# Substitutions in a minibinder against an acyl carrier protein

The target is an acyl carrier protein from Actinomycetes.

Target sequence: MTISSGEIVADLHELSDQLDLDLEEVEVSGASSLENDLGMDSLNLMDFLVFLEKKYRVKISDEHLNDVETISDIVHVLNEISPAAAGPTGDAAA

Starting minibinder: NEEEGEGSERRRARVKRLLRRLLSALLNFLRFVSALEDEAEEEGDEEMLEEIEEAKEDYHRWFRREERKLRAAAQ

Co-folded model of the target and the binder:
């Protein structure tokens, strides 16, 4: 089962009130920046990730948490399949 | 020119590692709390749900302080 960016966007809209996000005038897509475009802080993101873990019955890896900057990054970490050594951003784990 | 670049890079790398650990702690806390919330809801334990919400607020305040310190150190 592969989770799509469209599904994640829909989930964000569903949870936006609980996260105290104002998405009314914001176009949300896979390229949207979580902080700069959507106003999500680290707390919002972690709450959202836990919600997604429960919904999709997956466990998100701790290795990429500080590299999650866009909706596409969320999609990637939800679908992560070993060995995802180099992400699209190319940031190395150390 | 090179001095600023090298010192900044090492500082940002250290902060990046520490921030990842802080985010991992938050994620684990929220996973644990979510499980407690599910159990309290199943049992109808409203007092426990209130206590859980208070603990989340306390943890979030601590997390915001620590995150702010780390981001400032990266400047």
């Amino acid at each position: 089962m592969t989770i799509s960016s469209g599904e994640i966007v829909a989930d964000l809209h569903e949870l936006s009130d609980q996260l105290d996000l104002d998405l009314e005038e914001v176009e949300v897509s896979g390229a949207s920046s979580l902080e700069n475009d959507l106003g999500m802080d680290s707390l919002n993101l972690m709450d959202f990730l836990v919600f997604l873990e429960k919904k999709y019955r997956v466990k998100i890896s701790d290795e990429h948490l500080n590299d999650v900057e866009t909706i596409s990054d969320i999609v990637h970490v939800l679908n992560e399949i070993s060995p995802a050594a180099a992400g699209p951003t190319g940031d190395a784990a150390a | 020119n090179e001095e600023e670049g090298e010192g900044s890079e090492r500082r940002r790398a250290r902060v990046k590692r520490l921030l990842r650990r802080l985010l991992s702690a938050l994620l684990n806390f929220l996973r644990f709390v979510s499980a407690l919330e599910d159990e309290a809801e199943e049992e109808g334990d409203e007092e426990m749900l209130e206590e859980i919400e208070e603990a989340k607020e306390d943890y979030h305040r601590w997390f915001r302080r620590e995150e702010r310190k780390l981001r400032a150190a990266a400047q």

Every structure and binding outcome here is a computed prediction, with no affinity measurement behind it.

## Candidate 1

With tryptophan in place of Leu26 and tyrosine in place of Leu30, both on the binder's first helix, predicted affinity decreases sharply. The leucines lie against the target's helical Leu43, Met46 and Asp47. The aromatic version yields no reliable bound structure, perhaps because the rings are too bulky.

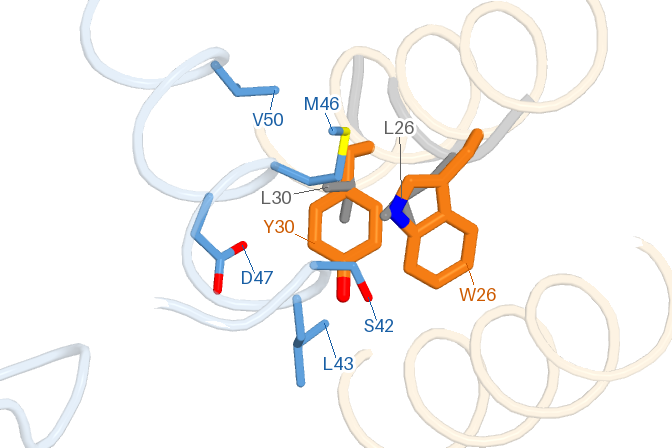
Trp26 and Tyr30 near the target's Leu43, Met46 and Asp47, with old side chains gray, new ones orange and target residues blue. Only one of the repeated predictions is pictured each time, with dashes for its possible hydrogen bonds; the text goes by what most predictions agree on, which may be fewer bonds.

## Candidate 2

Arginine in place of both Lys16 and Ser24, on the first helix, weakens predicted binding. Arg24 trades serine's hydrogen bond to the target's loop residue Asp62 for a salt bridge. Arg16, however, loses lysine's packing and backbone hydrogen bond with the target's Asn66, which may outweigh the new charge pair.

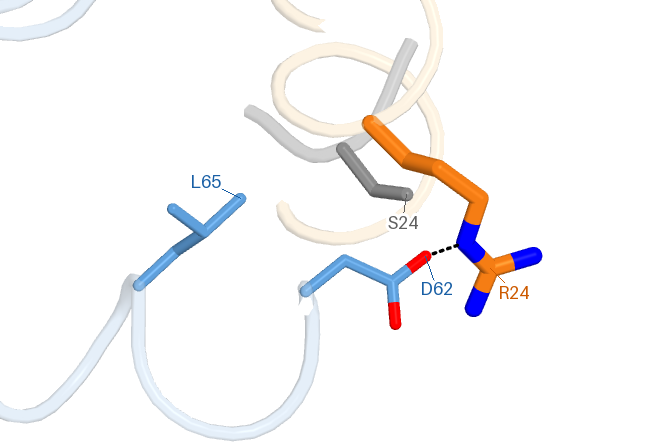
Arginine in place of Ser24, with the target's Asp62 and Leu65.

## Candidate 3

Tyrosine in place of Arg20 and, on the second helix, methionine in place of Glu67 bring a large predicted loss. Tyr20 hydrogen-bonds to the target's Asn66 but abandons its Glu63, and the binder's Lys16 stops packing against Asn66. Met67 only grazes the target's Ser42, lacking the carboxylate that accepted its hydrogen bond.

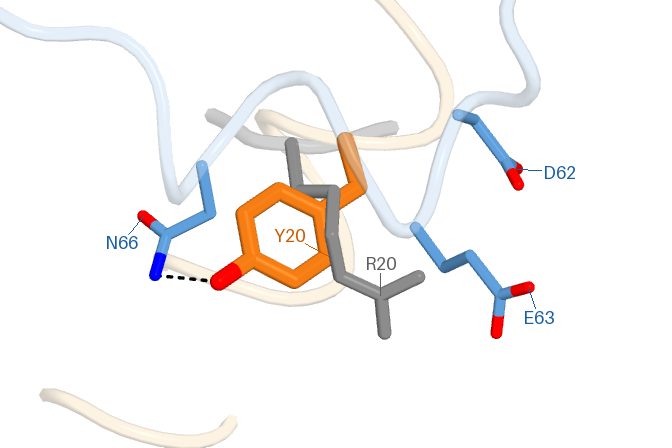
Tyrosine in place of Arg20, with the target's Glu63 and Asn66.

## Candidate 4

Computed binding goes down with tyrosine in place of Leu23 and phenylalanine in place of Leu26. Tyr23 keeps the target's Leu65 and Asn66 and adds Ser42 and Met46, while Phe26 retains leucine's partners. The broader contact does not explain the loss, though rings may fit here less comfortably.

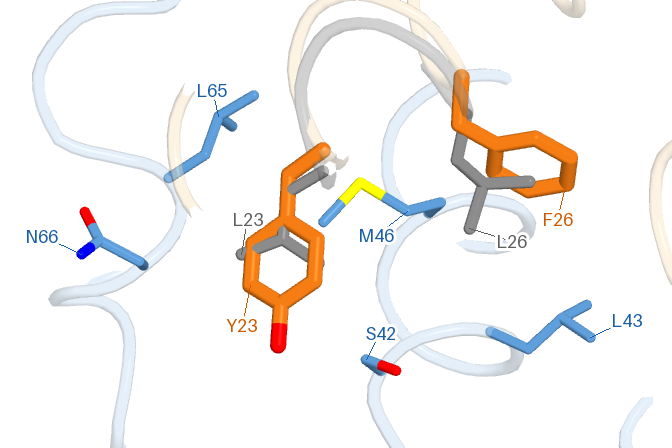
Tyr23 and Phe26, with the target's Ser42, Leu43, Met46, Leu65 and Asn66.

## Candidate 5

This candidate has proline in place of Leu27 and lysine in place of Asp38, and is predicted to bind far worse. No dependable complex emerges. Proline could disrupt the first helix where leucine meets the target's Met46 and Leu65, and lysine could repel the target's Lys54, aspartate's salt-bridge partner.

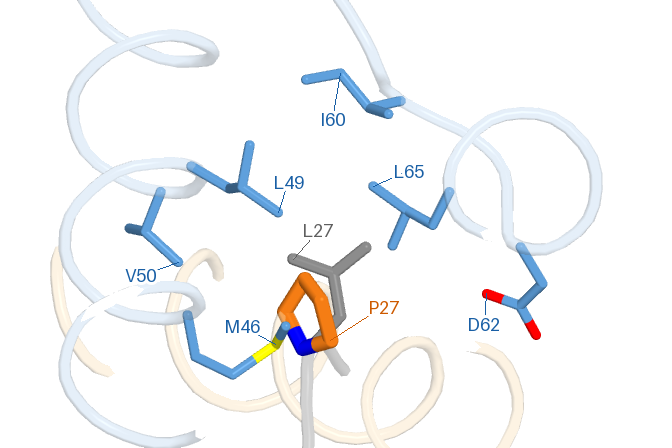
Proline in place of Leu27, with the target's Met46 and Leu65.

## Candidate 6

Leucine in place of Arg31 and tyrosine in place of Arg64 decrease predicted affinity. Arg31, on the first helix, forms a salt bridge with the target's Glu53 and a hydrogen bond to its Ile60 backbone. Leu31 can only rest against the target's Val50 and Glu53. On the second helix, Tyr64 adds a hydrogen bond to the target's Asp41, apparently too little to compensate.

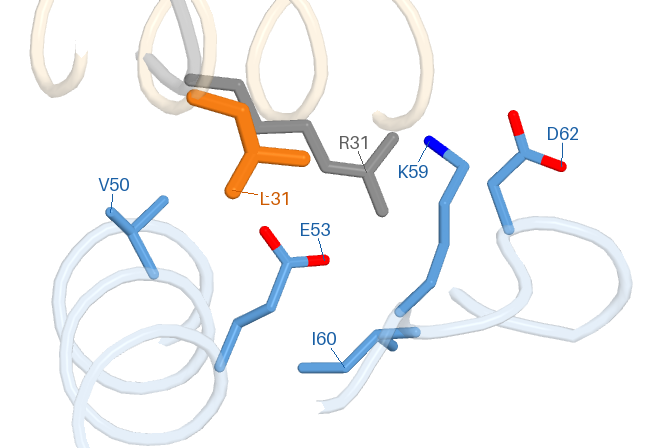
Leucine in place of Arg31, with the target's Val50, Glu53 and Ile60.

## Candidate 7

Alanine in place of Ser24 and valine in place of His60 increase predicted affinity, and this becomes the running best. Ala24 still touches the target's Asp62, without serine's hydrogen bond. Val60, on the second helix, takes over histidine's contact with the target's Leu43. Alanine favors helices and valine suits a nonpolar neighbor, so either or both could be responsible.

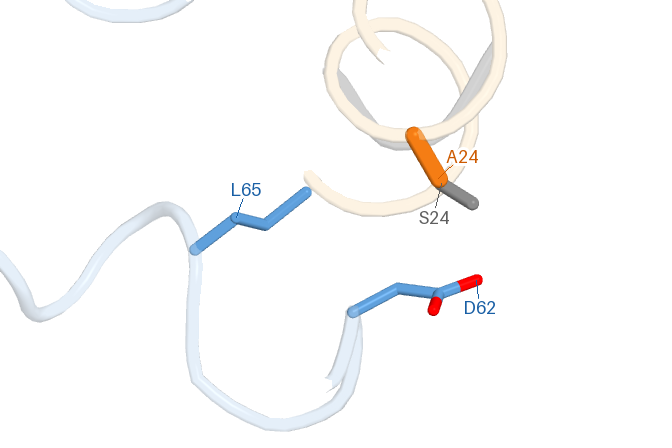
Alanine in place of Ser24, with the target's Asp62 and Leu65.

## Candidate 8

With methionine in place of Arg14 and phenylalanine in place of Arg64, predicted binding is essentially unchanged, and neither is kept. Position 14, on the first helix, has no lasting target contact. In the running best, Arg64 forms a salt bridge with the target's Asp41. Phe64 packs against that residue and the neighboring Leu43, seemingly an even trade.

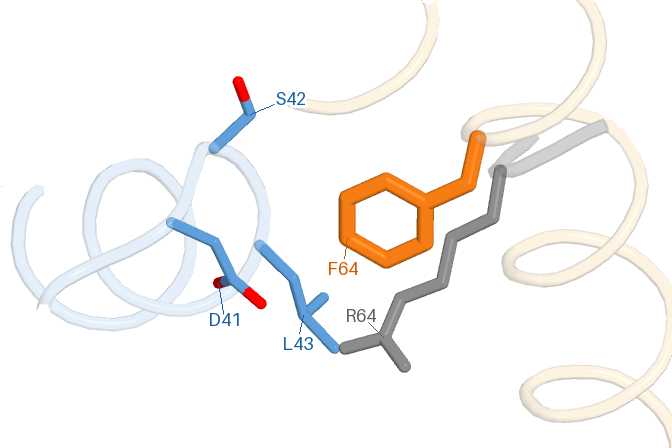
Phenylalanine in place of Arg64, with the target's Asp41 and Leu43.

## Candidate 9

A predicted loss follows from isoleucine in place of Leu27 and serine in place of Lys56. Ile27 adds the target's Leu49 and Val50 to leucine's partners, but the binder's Phe63 leaves the target's Ser42. Neither residue at position 56, on the second helix, steadily touches the target. Both newcomers are poorer helix formers, which may matter.

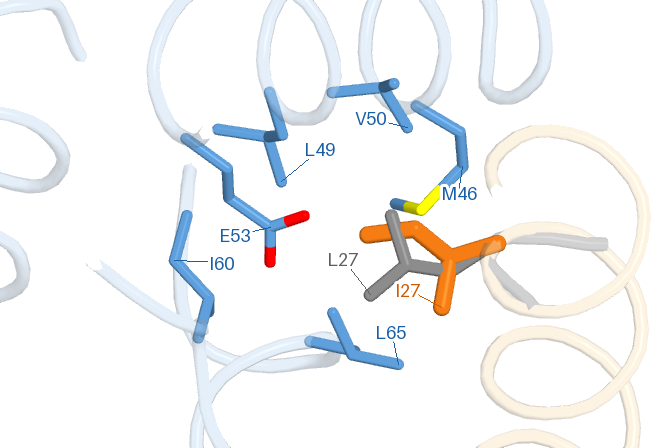
Isoleucine in place of Leu27, with the target's Met46, Leu49, Val50 and Leu65.

## Candidate 10

Predicted binding is weaker with leucine in place of Arg20 and glutamine in place of Leu23. Leu20 meets the target's Leu65 but gives up Glu63 and the hydrogen bond that arginine makes to Asn66 in the running best. Gln23 keeps only the target's Met46, losing Leu65 and Asn66; a polar amide probably suits this largely oily patch poorly.

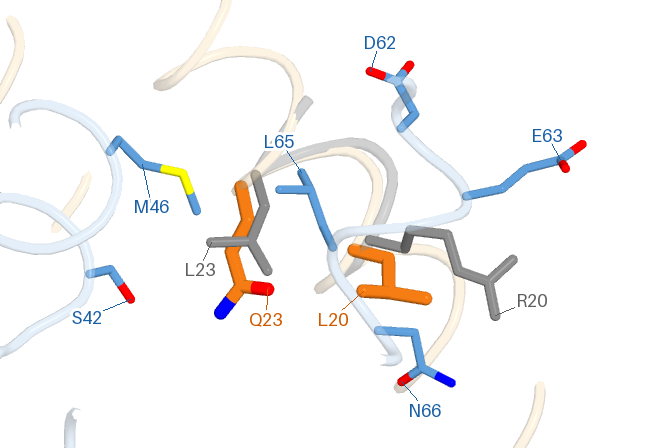
Leu20 and Gln23, with the target's Met46, Glu63, Leu65 and Asn66.

## Candidate 11

Aspartate in place of Ala35 and alanine in place of Arg61 leave computed binding about level, and the running best stands. Asp35, on the first helix, gains a salt bridge to the target's Lys54, which already pairs with the binder's Asp38 and may have little more to offer. Position 61, on the second helix, stays clear of the target.

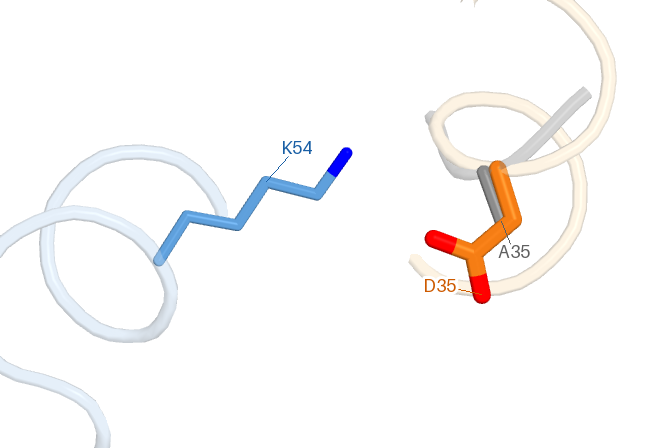
Aspartate in place of Ala35, with the target's Lys54.

## Candidate 12

With methionine in place of Arg20 and tyrosine in place of Val60, the binder is predicted to bind worse. Met20 shifts from the target's Glu63 to Leu65 and cannot keep the Asn66 hydrogen bond. Tyr60 touches the target's Leu43 as valine does. The binder's Leu23 also loses the target's Leu65 and Asn66, a possible source of the cost.

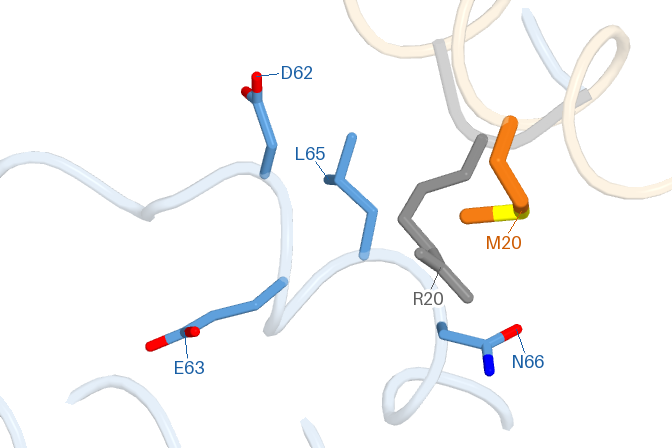
Methionine in place of Arg20, with the target's Glu63, Leu65 and Asn66.

## Candidate 13

Tyrosine in place of Arg31 and tryptophan in place of Asp38 send computed binding steeply down. The complex cannot be modelled with confidence. Neutral rings replace the charged partners of the target's Glu53 and Lys54, suggesting that this end of the interface depends on complementary charge.

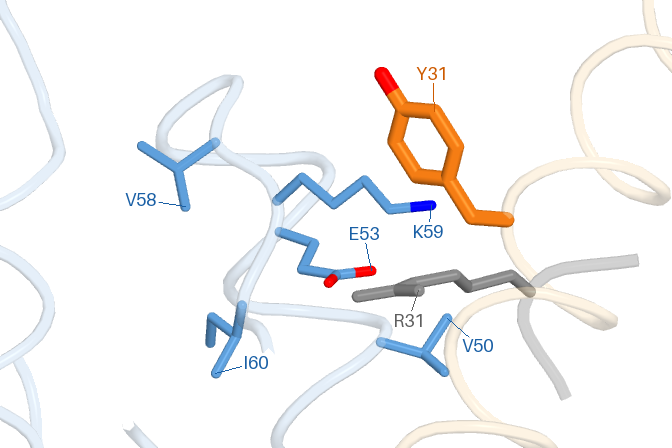
Tyrosine in place of Arg31, with the target's Glu53, Lys59 and Ile60.

## Candidate 14

Predicted affinity decreases with lysine in place of Leu27 and aspartate in place of Arg31. Lys27 inherits arginine's bonds to the target's Glu53 and Ile60 backbone, and its uneasy proximity to Lys59. Asp31 pairs with that target lysine but sits near the like-charged Glu53. This repulsion, or a charged residue among the target's Met46, Leu49 and Leu65, may explain the loss.

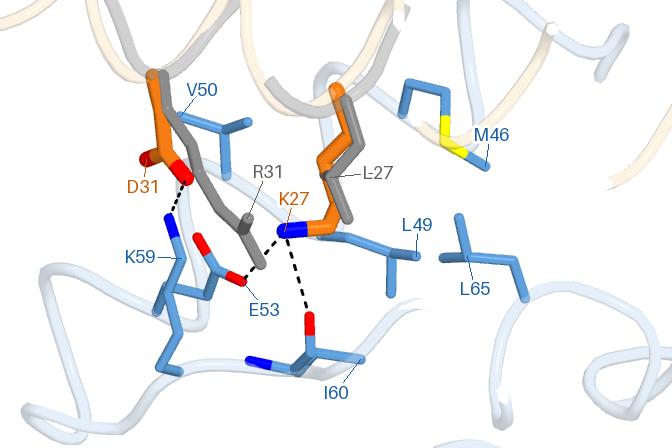
Lys27 and Asp31, with the target's Met46, Glu53, Lys59 and Ile60.

## Candidate 15

Arginine in place of both Met48 and Lys56, on the second helix, gives a predicted gain and a new running best. Where lysine has no stable partner, Arg56 forms a salt bridge with the target's Asp47, plausibly through its longer reach. Position 48 stays off the interface, although its contribution cannot be separated out.

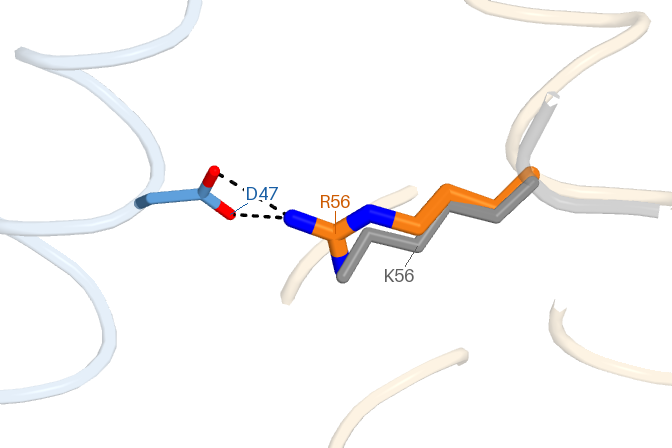
Arginine in place of Lys56, with the target's Asp47.

## Candidate 16

Computed binding holds roughly steady with aspartate in place of Ala35 and lysine in place of Arg71, so neither carries forward. Asp35 again pairs with the target's Lys54. Lys71, late in the second helix, drops the hydrogen bond that arginine makes to the target's Ser42 in the running best. The effects may be small or may cancel.

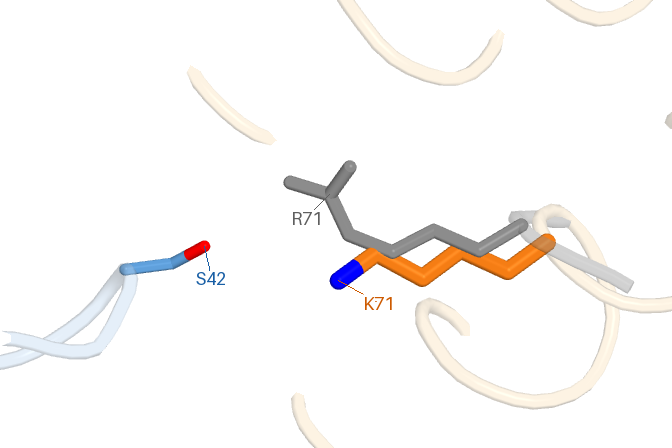
Lysine in place of Arg71, with the target's Ser42.

## Candidate 17

Phenylalanine in place of both Arg11 and Arg64 makes little difference to predicted affinity, and the running best remains. Position 11, early in the first helix, has no steady target partner. Phe64 again exchanges a salt bridge for packing on the target's Asp41 and Leu43, while the binder's Arg71 loses its hydrogen bond to the target's Ser42.

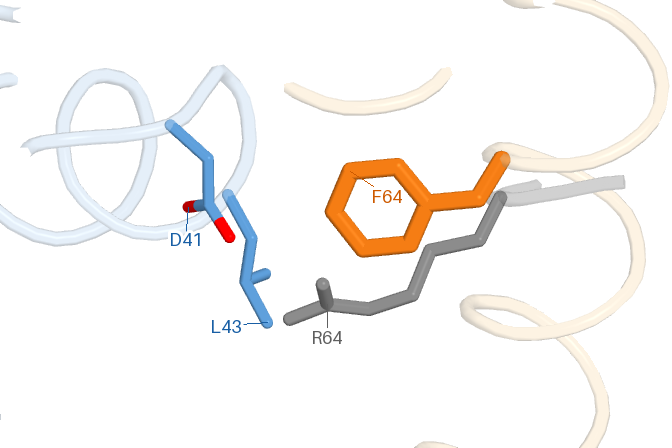
Phenylalanine in place of Arg64, with the target's Asp41 and Leu43.

## Candidate 18

Methionine in place of Arg14 and phenylalanine in place of Arg64, now on the newer running best, leave predicted binding much the same and are not kept. Met14 stays away from the target, and the interface shifts as in candidate 17. Position 64 appears to accept either a charge or a ring.

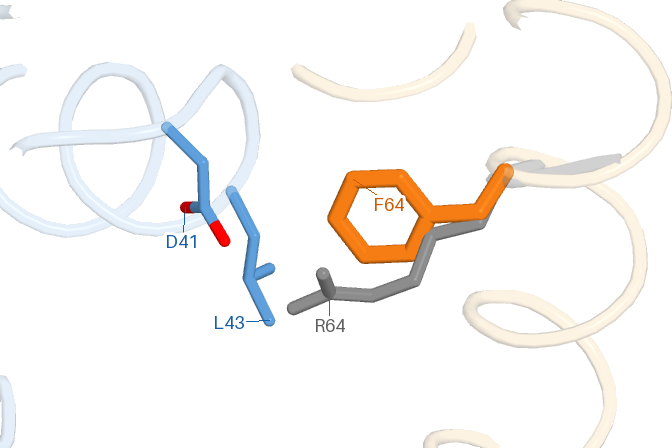
Phenylalanine in place of Arg64, beside the target's Asp41 and Leu43.

## Candidate 19

With methionine in place of Arg14 and isoleucine in place of Arg20, predicted binding is weaker. Ile20 leaves the target's Glu63 for Asp62 and Asn66. The binder's Leu23 and Arg71 also lose the target's Asn66 and Ser42, respectively. Met14 makes no steady contact and seemed harmless before, so isoleucine is the likelier cause.

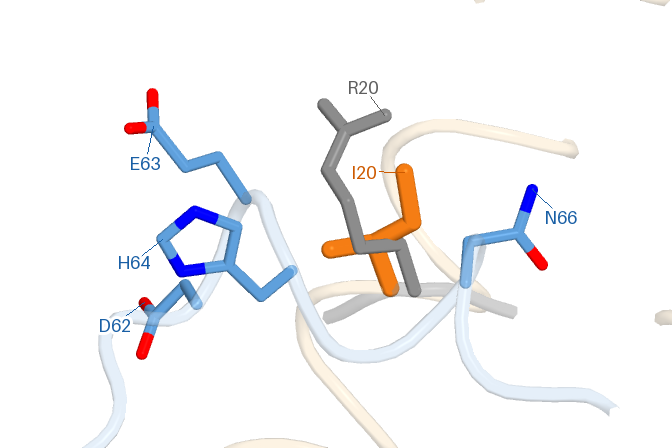
Isoleucine in place of Arg20, with the target's Asp62, Glu63 and Asn66.

## The overall best design

Candidate 15 is best overall, carrying Ala24, Arg48, Arg56 and Val60. It is predicted to bind far better than the starting design, with a confidently modelled interface.

Final sequence: NEEEGEGSERRRARVKRLLRRLLAALLNFLRFVSALEDEAEEEGDEERLEEIEEAREDYVRWFRREERKLRAAAQ

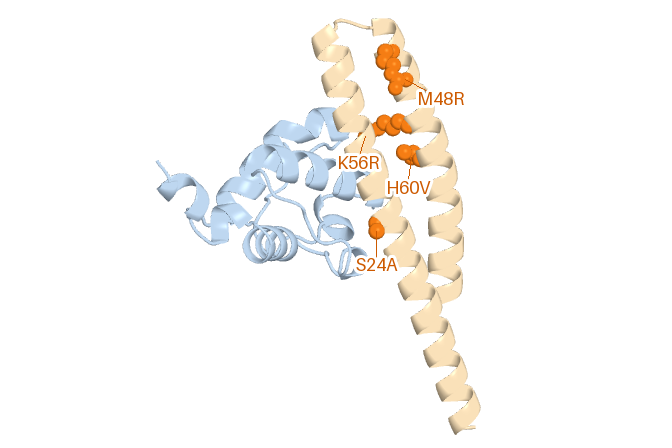
The final complex, with the target pale blue, the binder pale orange and side chains that differ from the start as orange spheres.

## What this target wants from a binder

Because substitutions came in pairs, single-position preferences are inferences. The predictions favor leucines at binder positions 23, 26, 27 and 30, covering the target's Leu43, Met46 and Leu65. Compact nonpolar residues flank them: Ala24 by the target's Asp62 and Val60 by its Leu43.

Around this core they favor complementary charges. The binder's Arg31, Asp38 and Arg56 pair with the target's Glu53, Lys54 and Asp47, respectively, and the binder's Arg20 lies against the target's Glu63. The binder's Ser34, Glu67 and Arg71 supply hydrogen bonds, its Phe63 rests on the target's Ser42, and position 64 takes arginine or phenylalanine.

The predictions argue against aromatic or polar replacements for the core leucines, proline within the first helix, and giving up Arg20, Arg31 or Asp38. Extra contacts alone do not reliably strengthen predicted binding.